Designing a minibinder for a streptococcal protein

The target is a putative transcriptional regulator from Streptococcus merionis, possibly just one domain of it.

Target sequence: MKKENLTTFIASRIRTLRKEKRYSQEKLAVDSGLDPRYVNKFENGRYNARLETIDKLLETLETSYSEFFQFDLQINQRELNQLLQILSEMPEEEQHEKLKAILTLLKS

The 93-residue starting binder: SPSSKAIKRRLKRILLMILDFVRFLEDEPELREKFLDALLDFFDANPYVTESDLVNFIKNFDFGDDYDASLKVEMMLKAFDEEDADDDDDDDQ

Predicted complex (target, then binder):
Amino acid sequence: MKKENLTTFIASRIRTLRKEKRYSQEKLAVDSGLDPRYVNKFENGRYNARLETIDKLLETLETSYSEFFQFDLQINQRELNQLLQILSEMPEEEQHEKLKAILTLLKS
Amino acid sequence: SPSSKAIKRRLKRILLMILDFVRFLEDEPELREKFLDALLDFFDANPYVTESDLVNFIKNFDFGDDYDASLKVEMMLKAFDEEDADDDDDDDQ
Repeated sequence: MKKENLTTFIASRIRTLRKEKRYSQEKLAVDSGLDPRYVNKFENGRYNARLETIDKLLETLETSYSEFFQFDLQINQRELNQLLQILSEMPEEEQHEKLKAILTLLKS
Repeated sequence: SPSSKAIKRRLKRILLMILDFVRFLEDEPELREKFLDALLDFFDANPYVTESDLVNFIKNFDFGDDYDASLKVEMMLKAFDEEDADDDDDDDQ
């Protein structure tokens, strides 16, 4: 697990959101209560961010964690909701077995 | 037993965590397979898996060098907490 790690992903997302909101690197850092050079170094992969720092940056950018990560954006919500409805109606033991079956399918 | 809404919430969060990590590992097929094998073993050993159980599993799984799965999971929990706040405010549905 090398150069495509979480730090690179976070840096790329911060850069995109910063540009969309028309922030310079310095202004974003200062408005977030950080060292004026922090965002430049962070966007260039120089730092592993702490959750507290990410909180400050996202607060300044007025961005939610859901928007920041986009980790639920590529799933068909109607199909997901139908699956959840079906699974939720099963006994717990069957729900568990279906989750294991999904994990098996994801391996292939 | 939990309400139907609570059951769906747990199932959704477990599925989203699994799917997001599987996609995150798509360029590392050996690590992805190790992750899924270990996760299947975890589900075999634990007949009921909570959100917290899955979070702890992910935090303890060896993703190798420079992979900050703990930070990724903590950020996912923040996103889930956002959903909980919205659900508490929505009485019309």

The site is mostly helical, with hydrophobic target residues such as L6, I10, Y65, F69, L99 and L103 bordered by polar ones. Binder helices 1, 2 and 4 lie against it. All structures and binding effects here are computed predictions, and none has been measured. Each mutant is made from the running best and compared with it.

1. D20, in binder helix 1, rests against target F71. Is predicted binding diminished in the D20T mutant? No, it is essentially undiminished, and the starting design remains the running best. Threonine meets the same ring, which suggests that the negative charge matters little here.

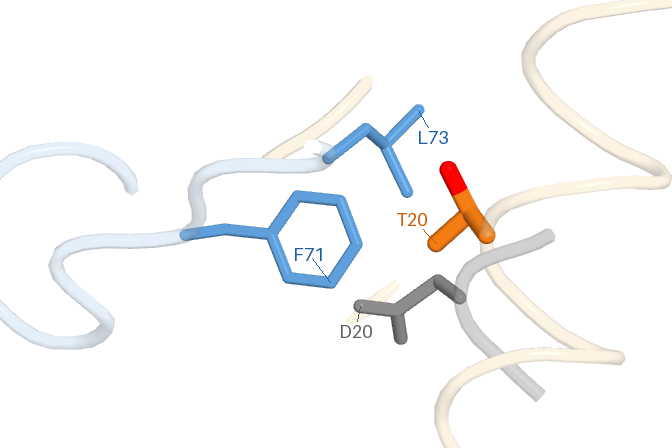
D20T near target F71 and L73, with the old side chain gray, the new one orange and target residues blue. Dashes in these pictures mark polar contacts in a single prediction; the text goes by what most predictions agree on, which may be fewer bonds.

2. Binder D20 touches target F71, while binder L71, in helix 4, touches target L6, A49 and L51. True or false: with D20A/L71F, the binder is predicted to bind less well. False; it binds about as well, and neither change is kept. Alanine only grazes target L73, while the new phenylalanine adds target I10, R50 and I54. The changes may offset each other, or both may be neutral.

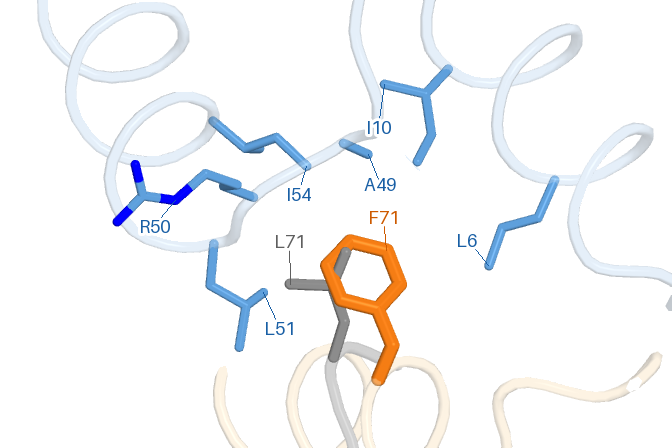
L71F among target L6, I10, A49, R50, L51 and I54.

3. Binder loop residue P47 makes a backbone hydrogen bond to target H96. In which direction does P47S push predicted binding? Upward, and this mutant becomes the running best. Serine only brushes H96, so the contacts do not explain the gain. Removing proline's rigid ring may let the loop settle more comfortably.

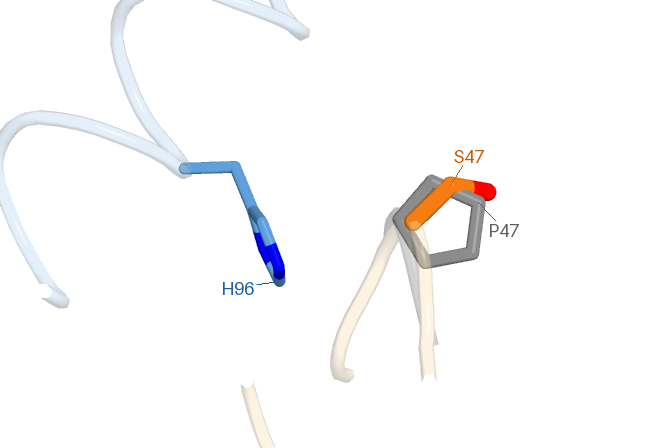
P47S beside target H96.

4. Binder K12, in helix 1, lies on target L84, and binder L39, in helix 2, on target L103. Is predicted binding better after K12Q/L39W, or not? Not. It is far worse, and the pair is dropped. Both new residues keep those partners, but binder L36 loses target L106. Tryptophan may be too bulky, or the lost positive charge may matter.

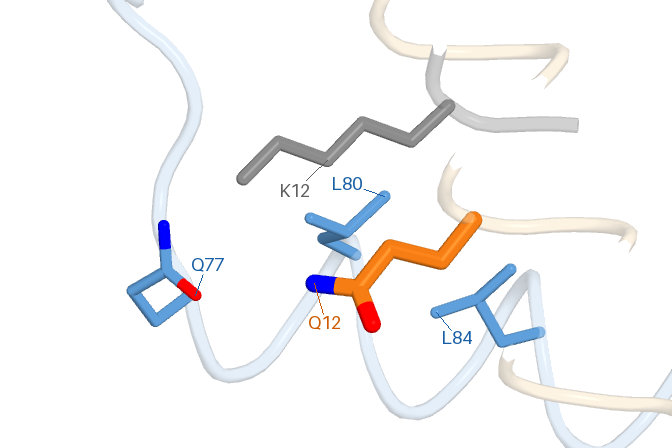
K12Q with target Q77, L80 and L84.

5. In binder helix 4, L71 now contacts target I10, A49, L51 and I54, and E74 contacts target L51. Suppose L71I/E74Y is introduced: what happens to predicted binding? It decreases, so neither change stays. Tyrosine keeps L51, while isoleucine touches only target L6 and L51. Branching close to the backbone may fit this hollow less well than leucine or phenylalanine does, though the tyrosine could also be responsible.

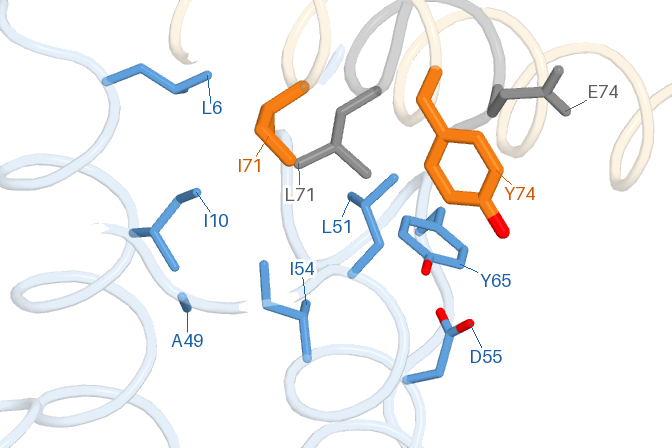
L71I/E74Y facing target L6, I10, A49, L51, I54, D55 and Y65.

6. Binder K72, in helix 4, leans on target L6. Statement: K72I would impair predicted recognition of the target. True? Not true; recognition improves, and K72I joins P47S in the running best. Isoleucine touches both L6 and I10 on the target, and binder F21 also reaches L6. A hydrophobic side chain probably suits this oily patch better than a charge that is costly to bury.

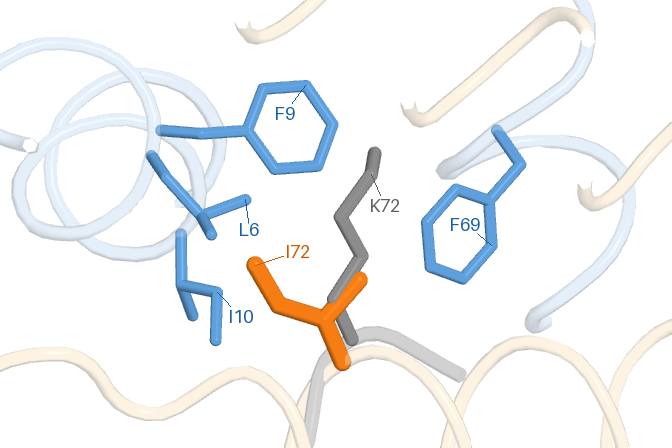
K72I near target L6, F9, I10 and F69.

7. Binder R32, in helix 2, hydrogen-bonds to the backbone of target L106. Does R32K diminish computed binding? No, it is about the same, and arginine stays. Lysine keeps the charge but makes little contact with L106, so that hydrogen bond appears dispensable.

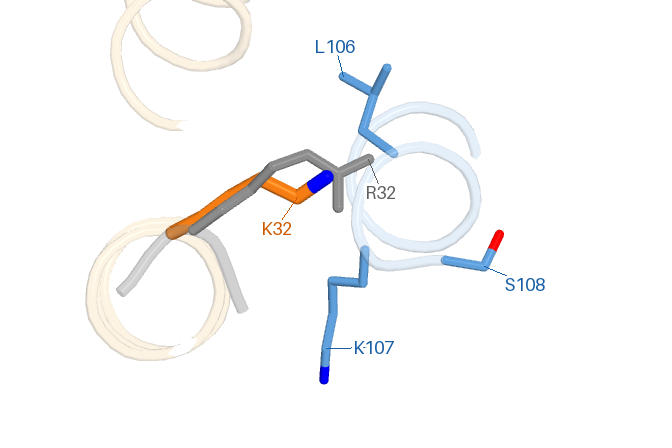
R32K near target L106, K107 and S108.

8. Binder L11, in helix 1, sits against target L87, S88 and L99, while binder loop residue V49 skims target H96. True or false: L11F/V49N is predicted to bind less well than the running best. True, and it is discarded. Asparagine likewise skims H96. Phenylalanine loses S88, and binder L15 loses target L99 and I102. The larger ring may disturb the neighboring packing, although its effect is not isolated.

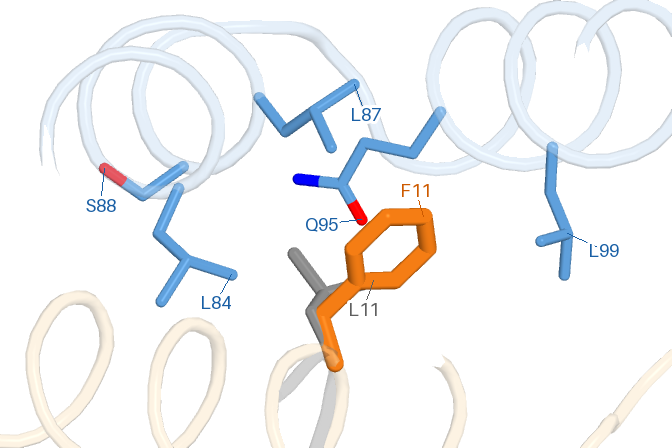
L11F with target L84, L87, S88, Q95 and L99.

9. Binder L40, in helix 2, covers target K100 and L103, and binder loop residue Y48 touches target E92. Which way does L40W/Y48D move predicted binding? Neither way appreciably, so the running best stands. Tryptophan keeps both partners and hydrogen-bonds to target T104, while aspartate leaves E92. There seems to be room for a large ring at binder position 40, though a gain there could mask a loss in the loop.

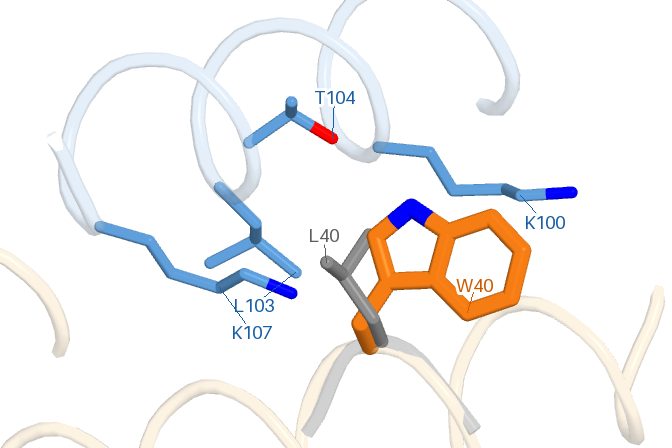
L40W beside target K100, L103, T104 and K107.

10. Binder R23, in helix 1, hydrogen-bonds to the backbone of target D72. Is modelled binding better after R23Q, or not? Not better; it is practically unchanged, and R23 is retained. The shorter glutamine hardly reaches D72, suggesting that this bond contributes little.

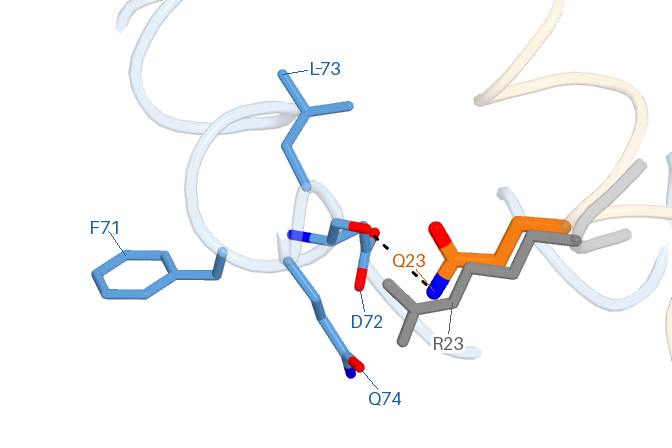
R23Q near target F71, D72, L73 and Q74.

11. Binder L16, in helix 1, makes only glancing contact with target L73 and L80. What happens to predicted binding with L16I? It stays about level, and the change is not adopted. Isoleucine settles against target F71, apparently exchanging one modest hydrophobic contact for another.

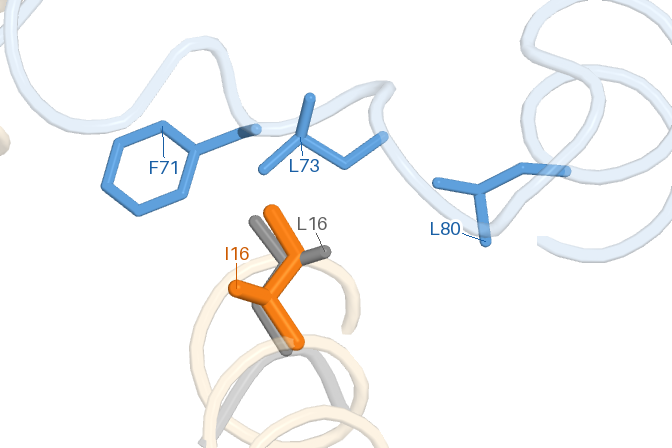
L16I with target F71, L73 and L80.

12. In binder helix 1, K12 lies on target L84, and D20 now only brushes target L73. Statement: K12R/D20M would impair predicted recognition. True? Not true; recognition improves, and both changes enter the running best. Arginine keeps L84 and adds a hydrogen bond to target Q77. Methionine spreads over target F71, Q74 and I75, and binder L15 gains target L80. Longer reach could explain a gain that threonine and alanine did not give at position 20, but the credit belongs to the pair.

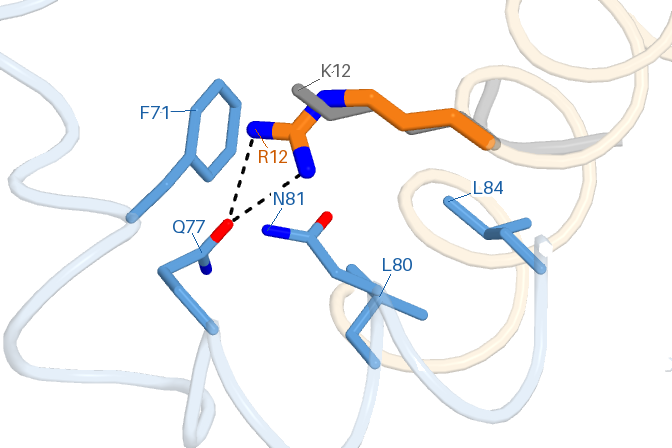
K12R with target F71, Q77, L80, N81 and L84.

13. S70 and D89, in binder helix 4, have no lasting contact with the target. Is predicted binding diminished in the S70E/D89A mutant? No, it holds roughly steady, and the running best is unchanged. The new residues also make no lasting contact, which probably explains the tolerance.

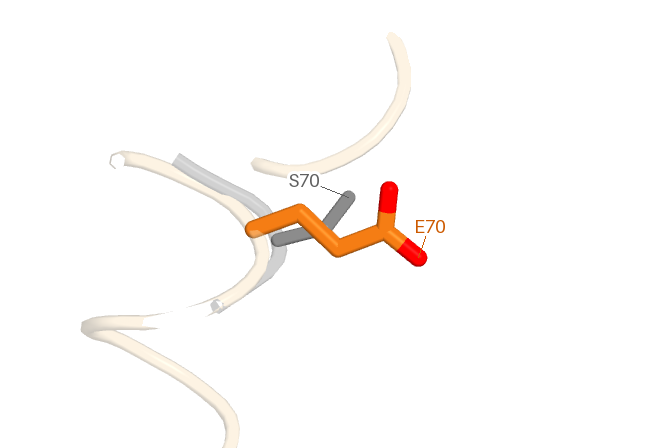
S70E, with no target residue near enough to draw.

14. In binder helix 4, A79 nestles against target Y65, F69 and F71, with a backbone hydrogen bond to target S66. Binder E82 touches target S64 and Y65 and hydrogen-bonds to the Y65 and S66 backbone and the S66 side chain. True or false: A79Q/E82Y lowers predicted binding. True, by a large margin, and it is dropped. Tyrosine finds no steady partner, and glutamine loses F69 and the backbone bond. Losing glutamate's hydrogen bonds is a likely cause, and crowding at position 79 may add to it.

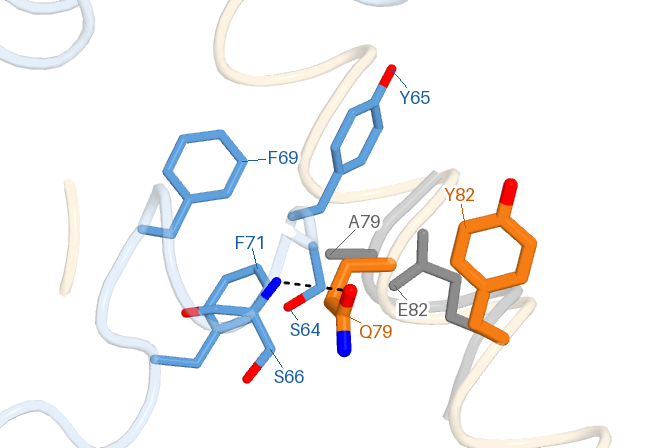
A79Q/E82Y facing target S64, Y65, S66, F69 and F71.

15. Binder M76, in helix 4, rests on target F69. In which direction does M76Q push computed binding? Downward, so methionine stays. Glutamine still touches F69, but its polar amide is probably a poorer partner for the ring. Farther away, binder R12 loses its bond to target Q77, and binder L15 loses target L80 and L99.

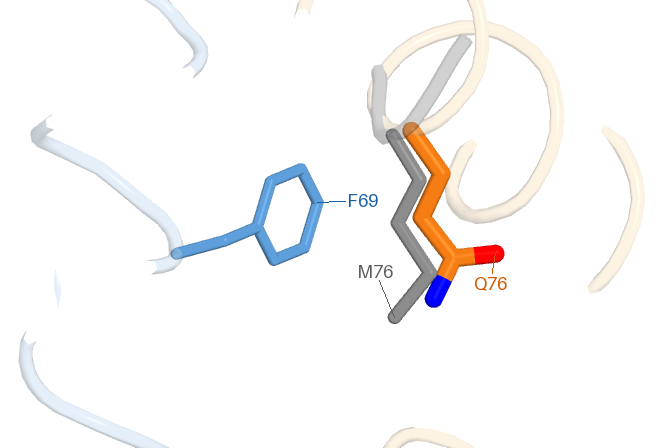
M76Q against target F69.

16. Binder K34, in helix 2, has no steady partner on the target. Is predicted binding better after K34D, or not? Not better; it is much the same, and lysine is kept. Aspartate finds no partner either, so reversing this charge seems to matter little.

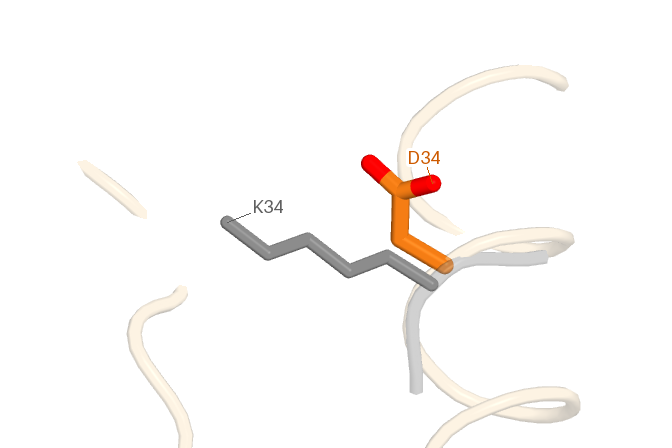
K34D, with no target residue close enough to show.

17. Binder L39 lies on target L103, and binder E82 hydrogen-bonds to target Y65 and S66. What happens to predicted binding if L39F/E82S is introduced? It falls sharply, and the pair is dropped. Phenylalanine keeps L103, but serine only grazes target S64 and S66. It is probably too short, and lacks the charge, to replace glutamate at the start of this target helix. An aromatic residue at position 39 has also now appeared twice in a large loss, so either change could contribute.

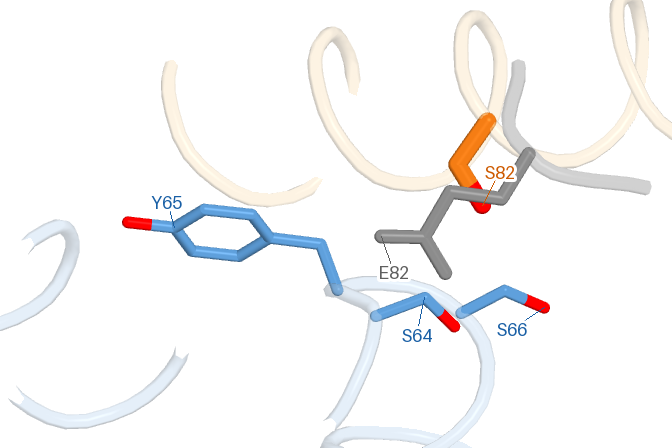
E82S near target S64, Y65 and S66.

The best design overall carries K12R/D20M/P47S/K72I. It is predicted to bind far better than the start, with a confidently modelled interface.

Final sequence: SPSSKAIKRRLRRILLMILMFVRFLEDEPELREKFLDALLDFFDANSYVTESDLVNFIKNFDFGDDYDASLIVEMMLKAFDEEDADDDDDDDQ

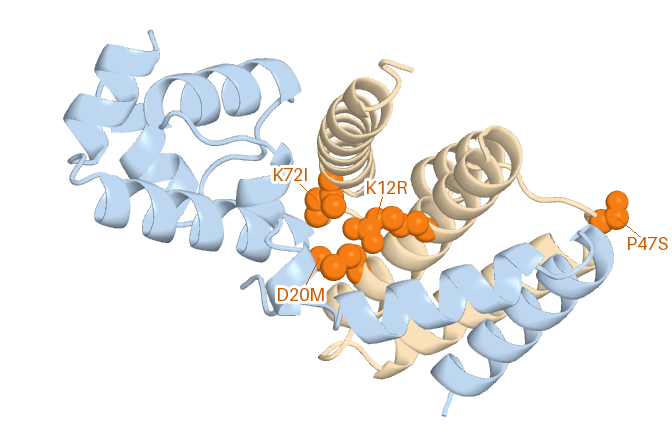
The whole final complex, with the target pale blue, the binder pale orange and side chains that differ from the start as orange spheres.

The predictions favor hydrophobic cover for two target surfaces. Binder L71, I72, M75, M76 and A79 occupy the one formed by target L6, I10, L51, I54, Y65 and F69. Single changes support nonpolar side chains at 72 and 76, where lysine and glutamine, respectively, fare worse. Binder L11, L15, L39, L40 and F43 cover the other, around target L87, L99 and L103.

Between these surfaces, the predictions favor binder R12 and M20 together, reaching target Q77 and the F71 to I75 stretch. They also favor keeping binder E82 bonded to target Y65 and S66, and serine over proline at binder position 47. Binder positions 23, 32, 34, 70 and 89 tolerate the changes tried.

On evidence from paired changes only, the predictions argue against aromatic rings at binder positions 11 and 39, isoleucine at 71, glutamine at 79, and giving up the glutamate at 82.